# Nanobody variants against a Mesorhizobium hemerythrin domain-containing protein

A tyrosine, flanked by a glutamate and an arginine, marked one end of a helical site on the target, a hemerythrin domain-containing protein from Mesorhizobium. All structures and effects on binding here were computed from predicted interfaces, and none was measured.

Target sequence: MVACVCKAGEQTPCVQLSLVYAEKAYLCDQLESIADSLPYRVCRLDCIRIASRLLPLLRESHRYEEEVLFPIFERQSDVHPMRRATVLRLKSEHMYDEGAAEQICEHLLWIGHGGEIDNPEALGFMLRAFFDTVRRHIAFEREFVLPAAITEPQQDAKSSG

Starting nanobody: QLQLVESGGGLVQAGGSMRLSCAASGTIIDKLMGWHRQAPGKQRELVARIFLDVAYYDDSVKGRFTISRDNTKNTVYLQMNSLKVEDTAVYYCAAAEDVHVLFSGGDDYYWGQGTQVTVSS

The two are predicted to dock like this:
Amino acid sequence: MVACVCKAGEQTPCVQLSLVYAEKAYLCDQLESIADSLPYRVCRLDCIRIASRLLPLLRESHRYEEEVLFPIFERQSDVHPMRRATVLRLKSEHMYDEGAAEQICEHLLWIGHGGEIDNPEALGFMLRAFFDTVRRHIAFEREFVLPAAITEPQQDAKSSG
Amino acid sequence: QLQLVESGGGLVQAGGSMRLSCAASGTIIDKLMGWHRQAPGKQRELVARIFLDVAYYDDSVKGRFTISRDNTKNTVYLQMNSLKVEDTAVYYCAAAEDVHVLFSGGDDYYWGQGTQVTVSS
């Protein structure tokens, strides 16, 4: 485990992930506004602003989730046997969402710097597929993964207990 | 550069209530806003944070304090109920550009000058 270590005094970052989910939802709302504004009403400054925030947030939060949150969630896999499969699925979704975000950020930067929107219908579809997918992903983590990781015992349930 | 001005502090008896306000010089709608406090001789510690309508509270204040915001006034509030002597501190408003600060170790916060809250027994 190379990166993020959740030290005892640093359990606070795990419980603050709900704020990160709130920002991801906000960025999804802004992407929806962009999609609704196509082709002629797009705010080019908003495109630059979203592109500068979206991919860094996803990459950094996904790394933290995979290195800190998911191991805590998986700790009781012998009591909750489907959690390993769930974590593998969530990691796969992270990979696909980051790839989609890279493509979206390239389009948004192109538009933000004055580029023509060659196929607004395709861009709109790409945006809507992306933010709907992210909304479902973060809803699942917010509702089932984060609460379990916060509230459940840190120790193995099979130990003397 | 965003400027933050706290108000509403003062003296209150234990068990009492107090409301702090933090007025910002610009929009706070897409910012991570928060309250921290520093008791004499202690390090500054987190009290509460808010992004949009989602709030986080330190365990020491959960259930007693409520953070809220009014985007039309660019103002963040801290409602403090059931105050204890150990809540005595200077309370600081803080802002960050986004929640990225939760993953960085740097000083990404804008800070107010603070307002004293004194809880007497």

Numbering ran sequentially along each chain, with no antibody scheme. In the starting model, binder Asp30 (CDR1), Phe51 and Leu52 (CDR2) surrounded that tyrosine, target Tyr26. Binder Leu32, Arg49, Val54, Val99 and Leu102 gathered around target Leu19, while binder Phe103 (CDR3) reached target Tyr64. Each candidate was made by mutating the template, the best nanobody so far.

Candidate 1. The predicted effect of leucine in place of Ile50 and tryptophan in place of Leu102 on binding was strongly negative. Binder Ile50 had only grazed target Leu19, whereas Leu102 had rested against target Gln16 and Leu19. The indole may have been too bulky there, but no reliable pose emerged to show it. The starting design remained the template.

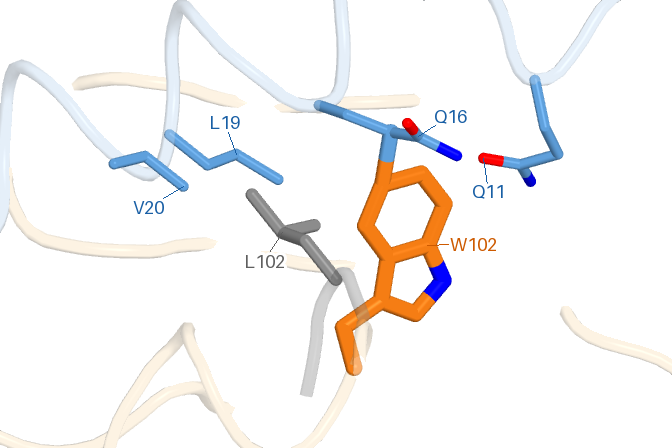
Tryptophan (orange) in place of Leu102 (gray), with target residues including Gln16 and Leu19 in blue. The close-ups each come from a single predicted structure, whose polar contacts are dashed; a bond that most other predictions lack is treated as absent in the text.

Candidate 2. The computed binding call for lysine in place of Arg49 and isoleucine in place of Leu52 was a large loss. Binder Arg49 had hydrogen-bonded to target Gln16 and lain against Leu19, and binder Leu52 had touched target Tyr26. Lysine keeps the charge but lacks arginine's reach and hydrogen-bond geometry, a possible cause that the uncertain complex left open.

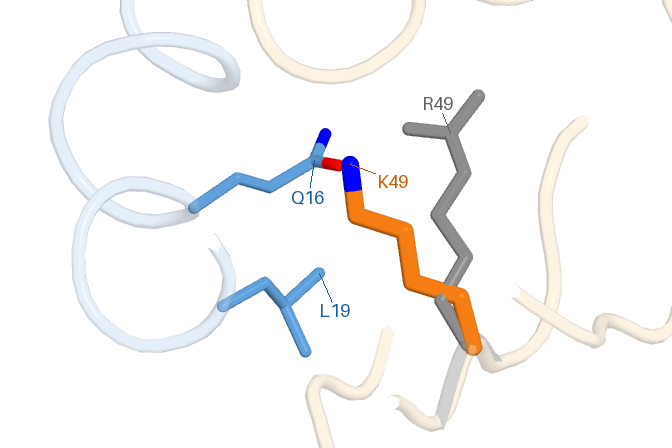
Lysine in place of Arg49, overlaid on the earlier pose beside target Gln16 and Leu19.

Candidate 3. In this binder, isoleucine in place of Leu52 and methionine in place of Tyr56 were predicted to reduce binding sharply. Binder Tyr56 had covered target Val15 and Gln16, where a flexible chain might replace a ring poorly. The nanobody could not be placed with confidence, however, and Ile52, shared with candidate 2, was equally suspect.

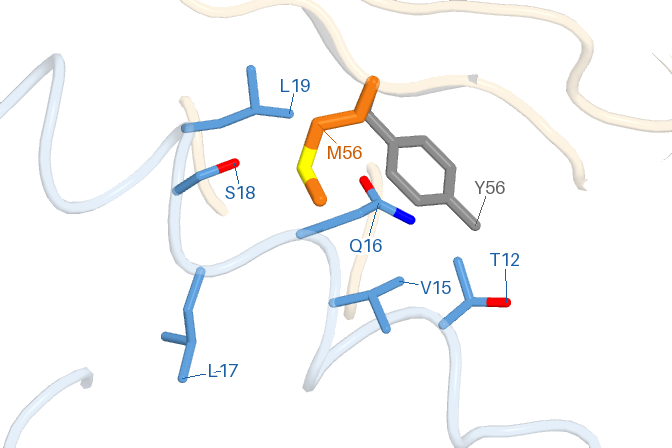
Methionine in place of Tyr56, overlaid on the earlier pose near target Val15 and Gln16.

Candidate 4. The modelled effect of phenylalanine in place of Tyr56 and serine in place of Asp98 was strongly positive. Binder Phe56 held on to target Val15 and Gln16 and added Gln11. Binder Asp98 had formed a salt bridge with target Arg53 but sat near the negative Glu23, whereas Ser98 hydrogen-bonded to that glutamate. Relief of repulsion plausibly helped, although neither mutation was tested alone. Elsewhere, binder His100 gained target Pro56 and Leu57, and binder Leu102 loosened. This candidate became the template.

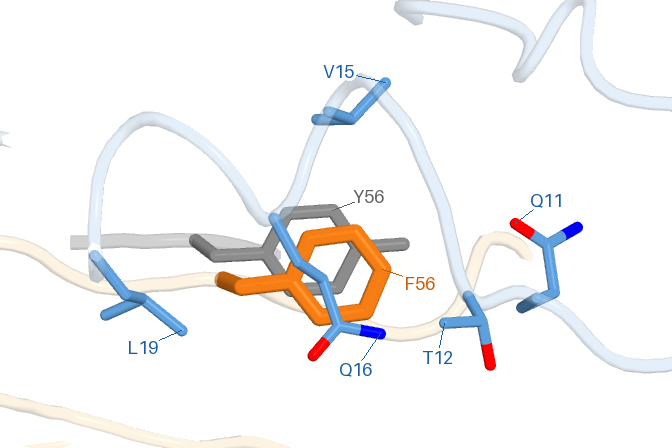
Phenylalanine in place of Tyr56, with target Gln11, Val15 and Gln16.

Candidate 5. The binding call for glutamate in place of Phe51 and valine in place of His100 was a large predicted loss. Binder Phe51 had spanned target Ala22, Glu23 and Tyr26, and His100 had met target Pro56 and Leu57. No dependable pose resulted, but trading a ring for a carboxylate beside Glu23 probably cost packing and added repulsion.

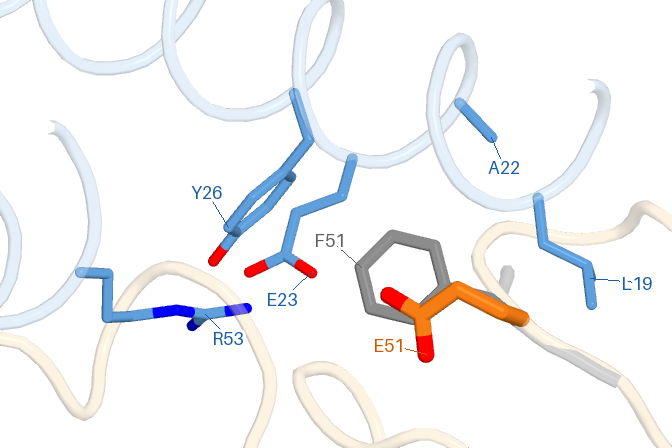
Glutamate in place of Phe51, overlaid on the earlier pose by target Ala22, Glu23 and Tyr26.

Candidate 6. Methionine in place of Ile50 and leucine in place of Phe51 reduced predicted binding. Binder Met50, like isoleucine, only brushed target Leu19. Leu51 retained target Ala22 and Glu23 but lost Tyr26, suggesting that the aromatic ring supplied useful reach. Binder His100 also left target Pro56 and Leu57 for Glu60.

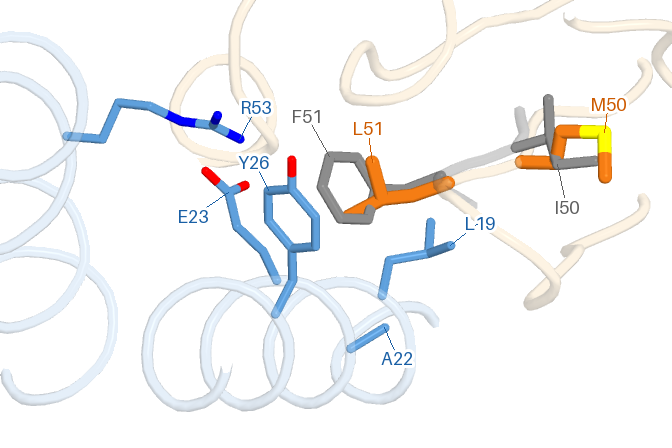
Leucine in place of Phe51 and methionine in place of Ile50, with target Leu19, Ala22, Glu23 and Tyr26.

Candidate 7. The computed effect of tyrosine in place of both Asp30 and His100 was strongly negative. Binder Tyr30 kept target Tyr26 and the backbone hydrogen bond to Arg53, and reached the target's own Arg49, but the salt bridge to Arg53 was gone. Binder Tyr100 added target Glu60. The extra packing may not have repaid the lost charge pair.

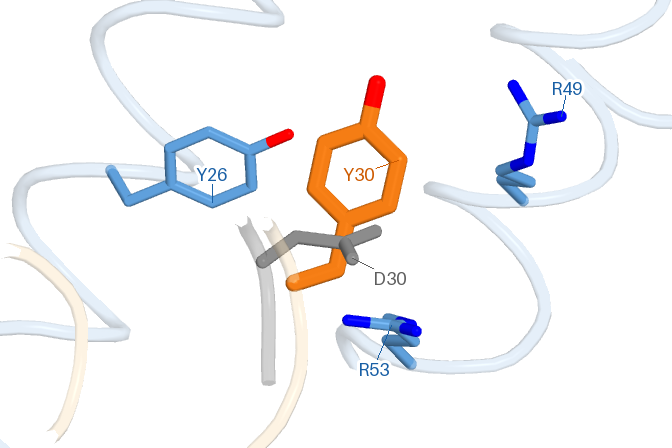
Tyrosine in place of Asp30, with target Tyr26, Arg49 and Arg53.

Candidate 8. The modelled call for leucine in place of Asp30 and tyrosine in place of Phe51 was a large loss. The nanobody adopted a different pose. Binder Leu30 lay against target Glu23 and Tyr26 with neither bond to Arg53, while Tyr51 left target Ala22 and Tyr26 to touch Leu19 and hydrogen-bond to Glu23. Either the missing charge or the new hydroxyl could have driven the rearrangement.

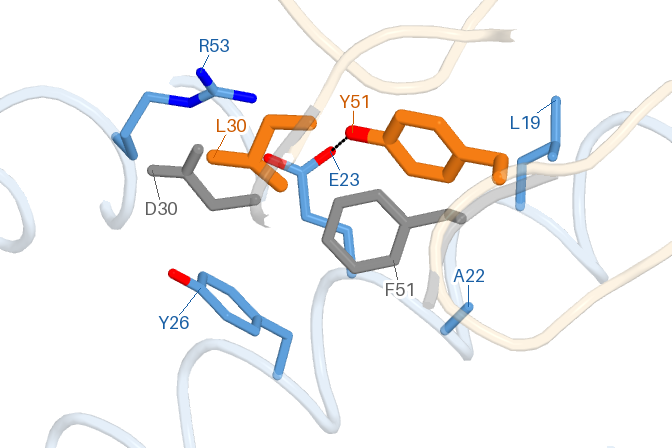
Tyrosine in place of Phe51 and leucine in place of Asp30, with target Leu19, Glu23, Tyr26 and Arg53.

Candidate 9. In this binder, valine in place of Phe56 and glycine in place of Leu102 were expected to reduce binding greatly. Binder Val56 kept target Val15 but exchanged Gln11 and Gln16 for Leu19, and Gly102 lost leucine's faint contacts. The pose shifted, breaking the hydrogen bonds from binder Asp30 to target Arg53 and from binder Ser98 to target Glu23. Two smaller side chains may have left the loops poorly supported.

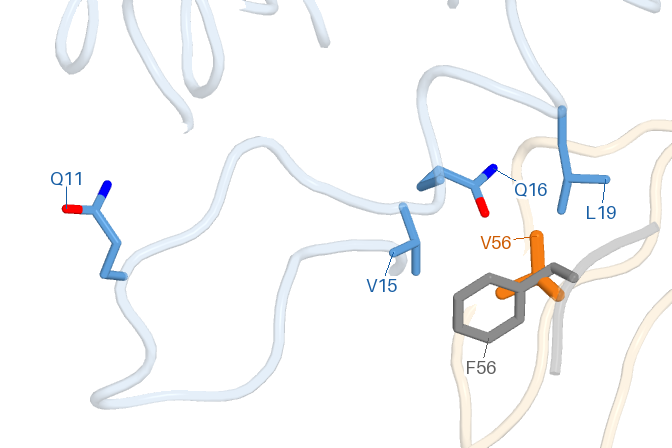
Valine in place of Phe56, with target Gln11, Val15, Gln16 and Leu19.

Candidate 10. The predicted effect of tyrosine in place of Asp30 and arginine in place of Ser104 was strongly negative. Binder Arg104 formed a salt bridge with target Glu60, which serine had hardly reached, and Tyr30 hydrogen-bonded to target Arg49. As in candidate 7, though, the salt bridge to target Arg53 disappeared, making the shared Tyr30 the likelier cause.

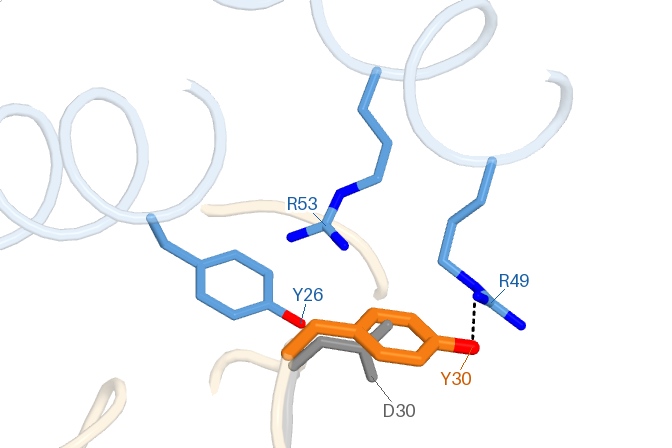
Tyrosine in place of Asp30, beside target Tyr26, Arg49 and Arg53.

Candidate 11. The computed call for leucine in place of Asp30 and lysine in place of Arg49 was a loss. Binder Leu30 touched target Tyr26 and Arg53 without the polar bonds, and Lys49 left target Leu19 to skim Ala8 and Val15. The shifted pose made new contacts but parted binder Phe51 from target Tyr26, and binder Val54 from target Ser18 and Leu19, apparently a poor trade.

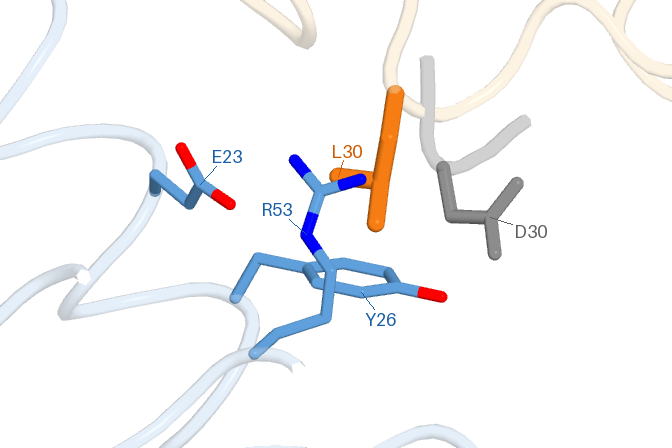
Leucine in place of Asp30, with target Glu23, Tyr26 and Arg53.

Candidate 12. Alanine in place of Asp58 and tyrosine in place of Phe103 sharply reduced modelled binding. Binder Asp58 had scarcely met target Gln11, whereas Phe103 had nestled among target Val20, Glu60, Ser61 and Tyr64. A hydroxyl may have been hard to bury there, though without a trustworthy pose this remained a guess.

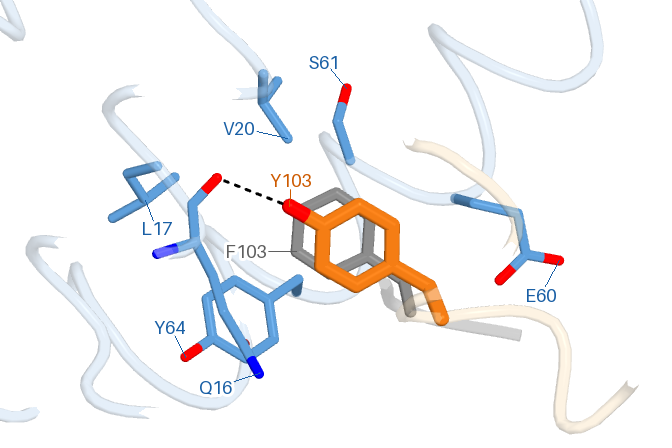
Tyrosine in place of Phe103, with target Val20, Glu60, Ser61 and Tyr64.

Candidate 13. The expected effect of valine in place of Phe56 and glutamine in place of Leu102 was negative. Binder Val56 again gave up target Gln11 and Gln16 in a shifted pose, and Gln102 found no lasting partner. The loss was milder than in candidate 9, which differed only in having Gly102, perhaps because binder Ser98 kept its bond to target Glu23 here.

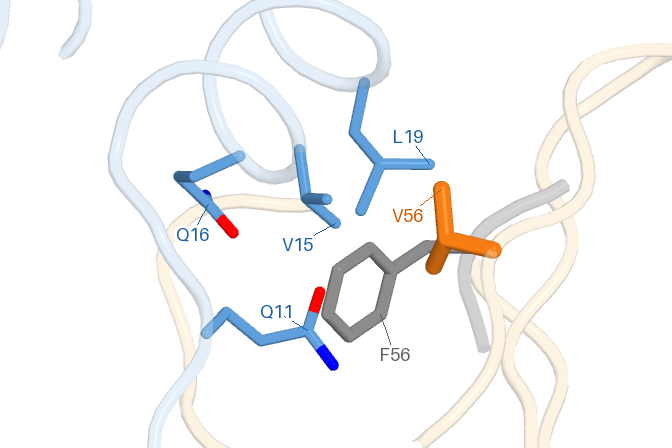
Valine in place of Phe56, near target Gln11, Val15, Gln16 and Leu19.

Candidate 14. The binding call for glycine in place of Leu52 and glutamate in place of Gly106 was a predicted gain. Binder position 52 lost target Tyr26, and neither new residue made steady contact. As the pose shifted, binder Leu102 returned to target Gln16 and Leu19, and binder His100 left target Pro56 and Leu57. The contacts did not clearly explain the gain, though altered loop flexibility might have. This became the template, with Phe56 and Ser98 retained.

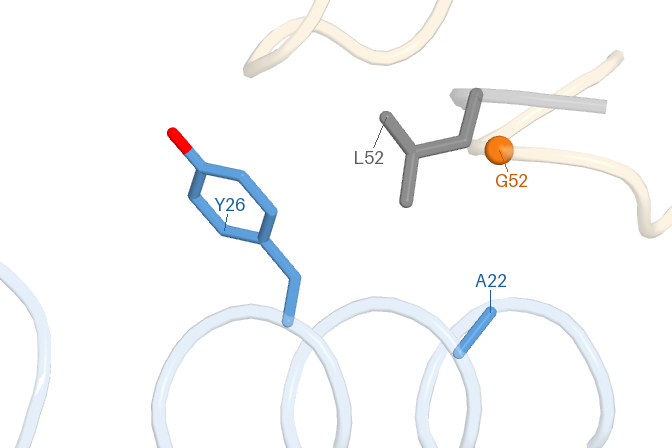
Glycine in place of Leu52, with target Ala22 and Tyr26.

Candidate 15. In this binder, serine in place of His100 and leucine in place of Phe103 boosted predicted binding. Binder position 100 only grazed the target before and after. Leu103 lost target Leu17 but kept Val20, Glu60, Ser61 and Tyr64. A smaller nonpolar side chain may have fitted more easily, although serine could also have contributed. Both mutations entered the template.

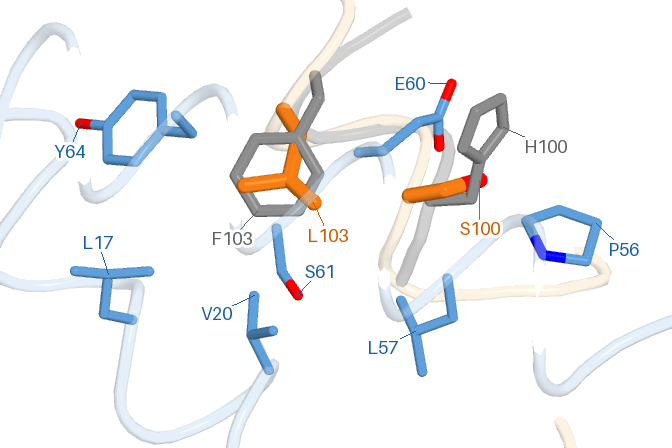
Leucine in place of Phe103 and serine in place of His100, with target Val20, Leu57, Glu60 and Tyr64.

Candidate 16. The computed effect of tyrosine in place of Val54 and methionine in place of Val99 was strongly negative. Binder Val54 had fitted against target Ser18, Leu19 and Ala22. Val99 had covered target Leu19, Val20 and Glu23, with a backbone hydrogen bond to the glutamate. Larger side chains probably crowded this helix, but no credible pose was obtained.

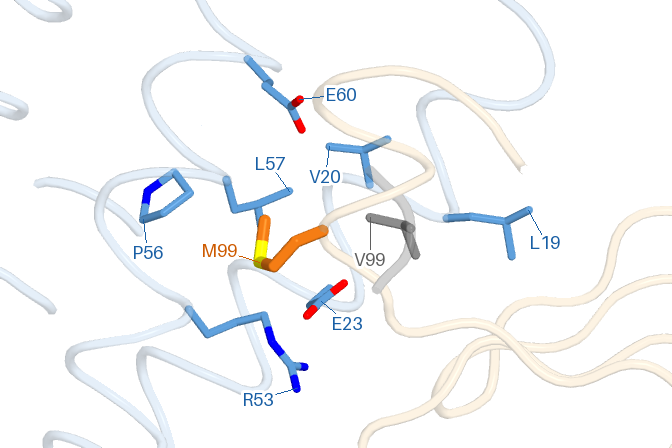
Methionine in place of Val99, overlaid on the earlier pose by target Leu19, Val20 and Glu23.

Candidate 15 was the best overall and was predicted to bind far better than the start. It carried the new residues Gly52, Phe56, Ser98, Ser100, Leu103 and Glu106, and its interface was modelled with confidence.

Final nanobody: QLQLVESGGGLVQAGGSMRLSCAASGTIIDKLMGWHRQAPGKQRELVARIFGDVAFYDDSVKGRFTISRDNTKNTVYLQMNSLKVEDTAVYYCAAAESVSVLLSGEDDYYWGQGTQVTVSS

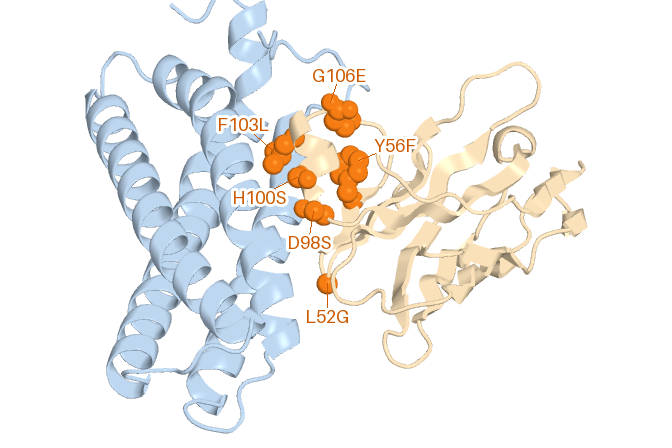
The final complex, with the target pale blue, the binder pale orange and side chains that differ from the start as orange spheres.

Against this target, the predictions favored compact nonpolar packing around Leu19 and Val20, supplied by binder Leu32, Val54, Val99 and Leu102, with Leu103 extending it to target Tyr64. They favored phenylalanine at binder position 51, against target Tyr26, and at 56, against target Gln11, Val15 and Gln16. The preferred polar residues were binder Arg49 for target Gln16, a neutral Ser98 for target Glu23, and Asp30 near target Arg53. In the final model, Asp30 kept its backbone hydrogen bond while binder Glu97 supplied the salt bridge, so the aspartate's value may have gone beyond its charge.

Because mutations came in pairs, the cautions were inferences. The predictions argued against acidic side chains facing target Glu23, and against binders with leucine or tyrosine at 30, lysine at 49, isoleucine at 52, no ring at 51 or 56, or added bulk at 54, 99, 102 or 103.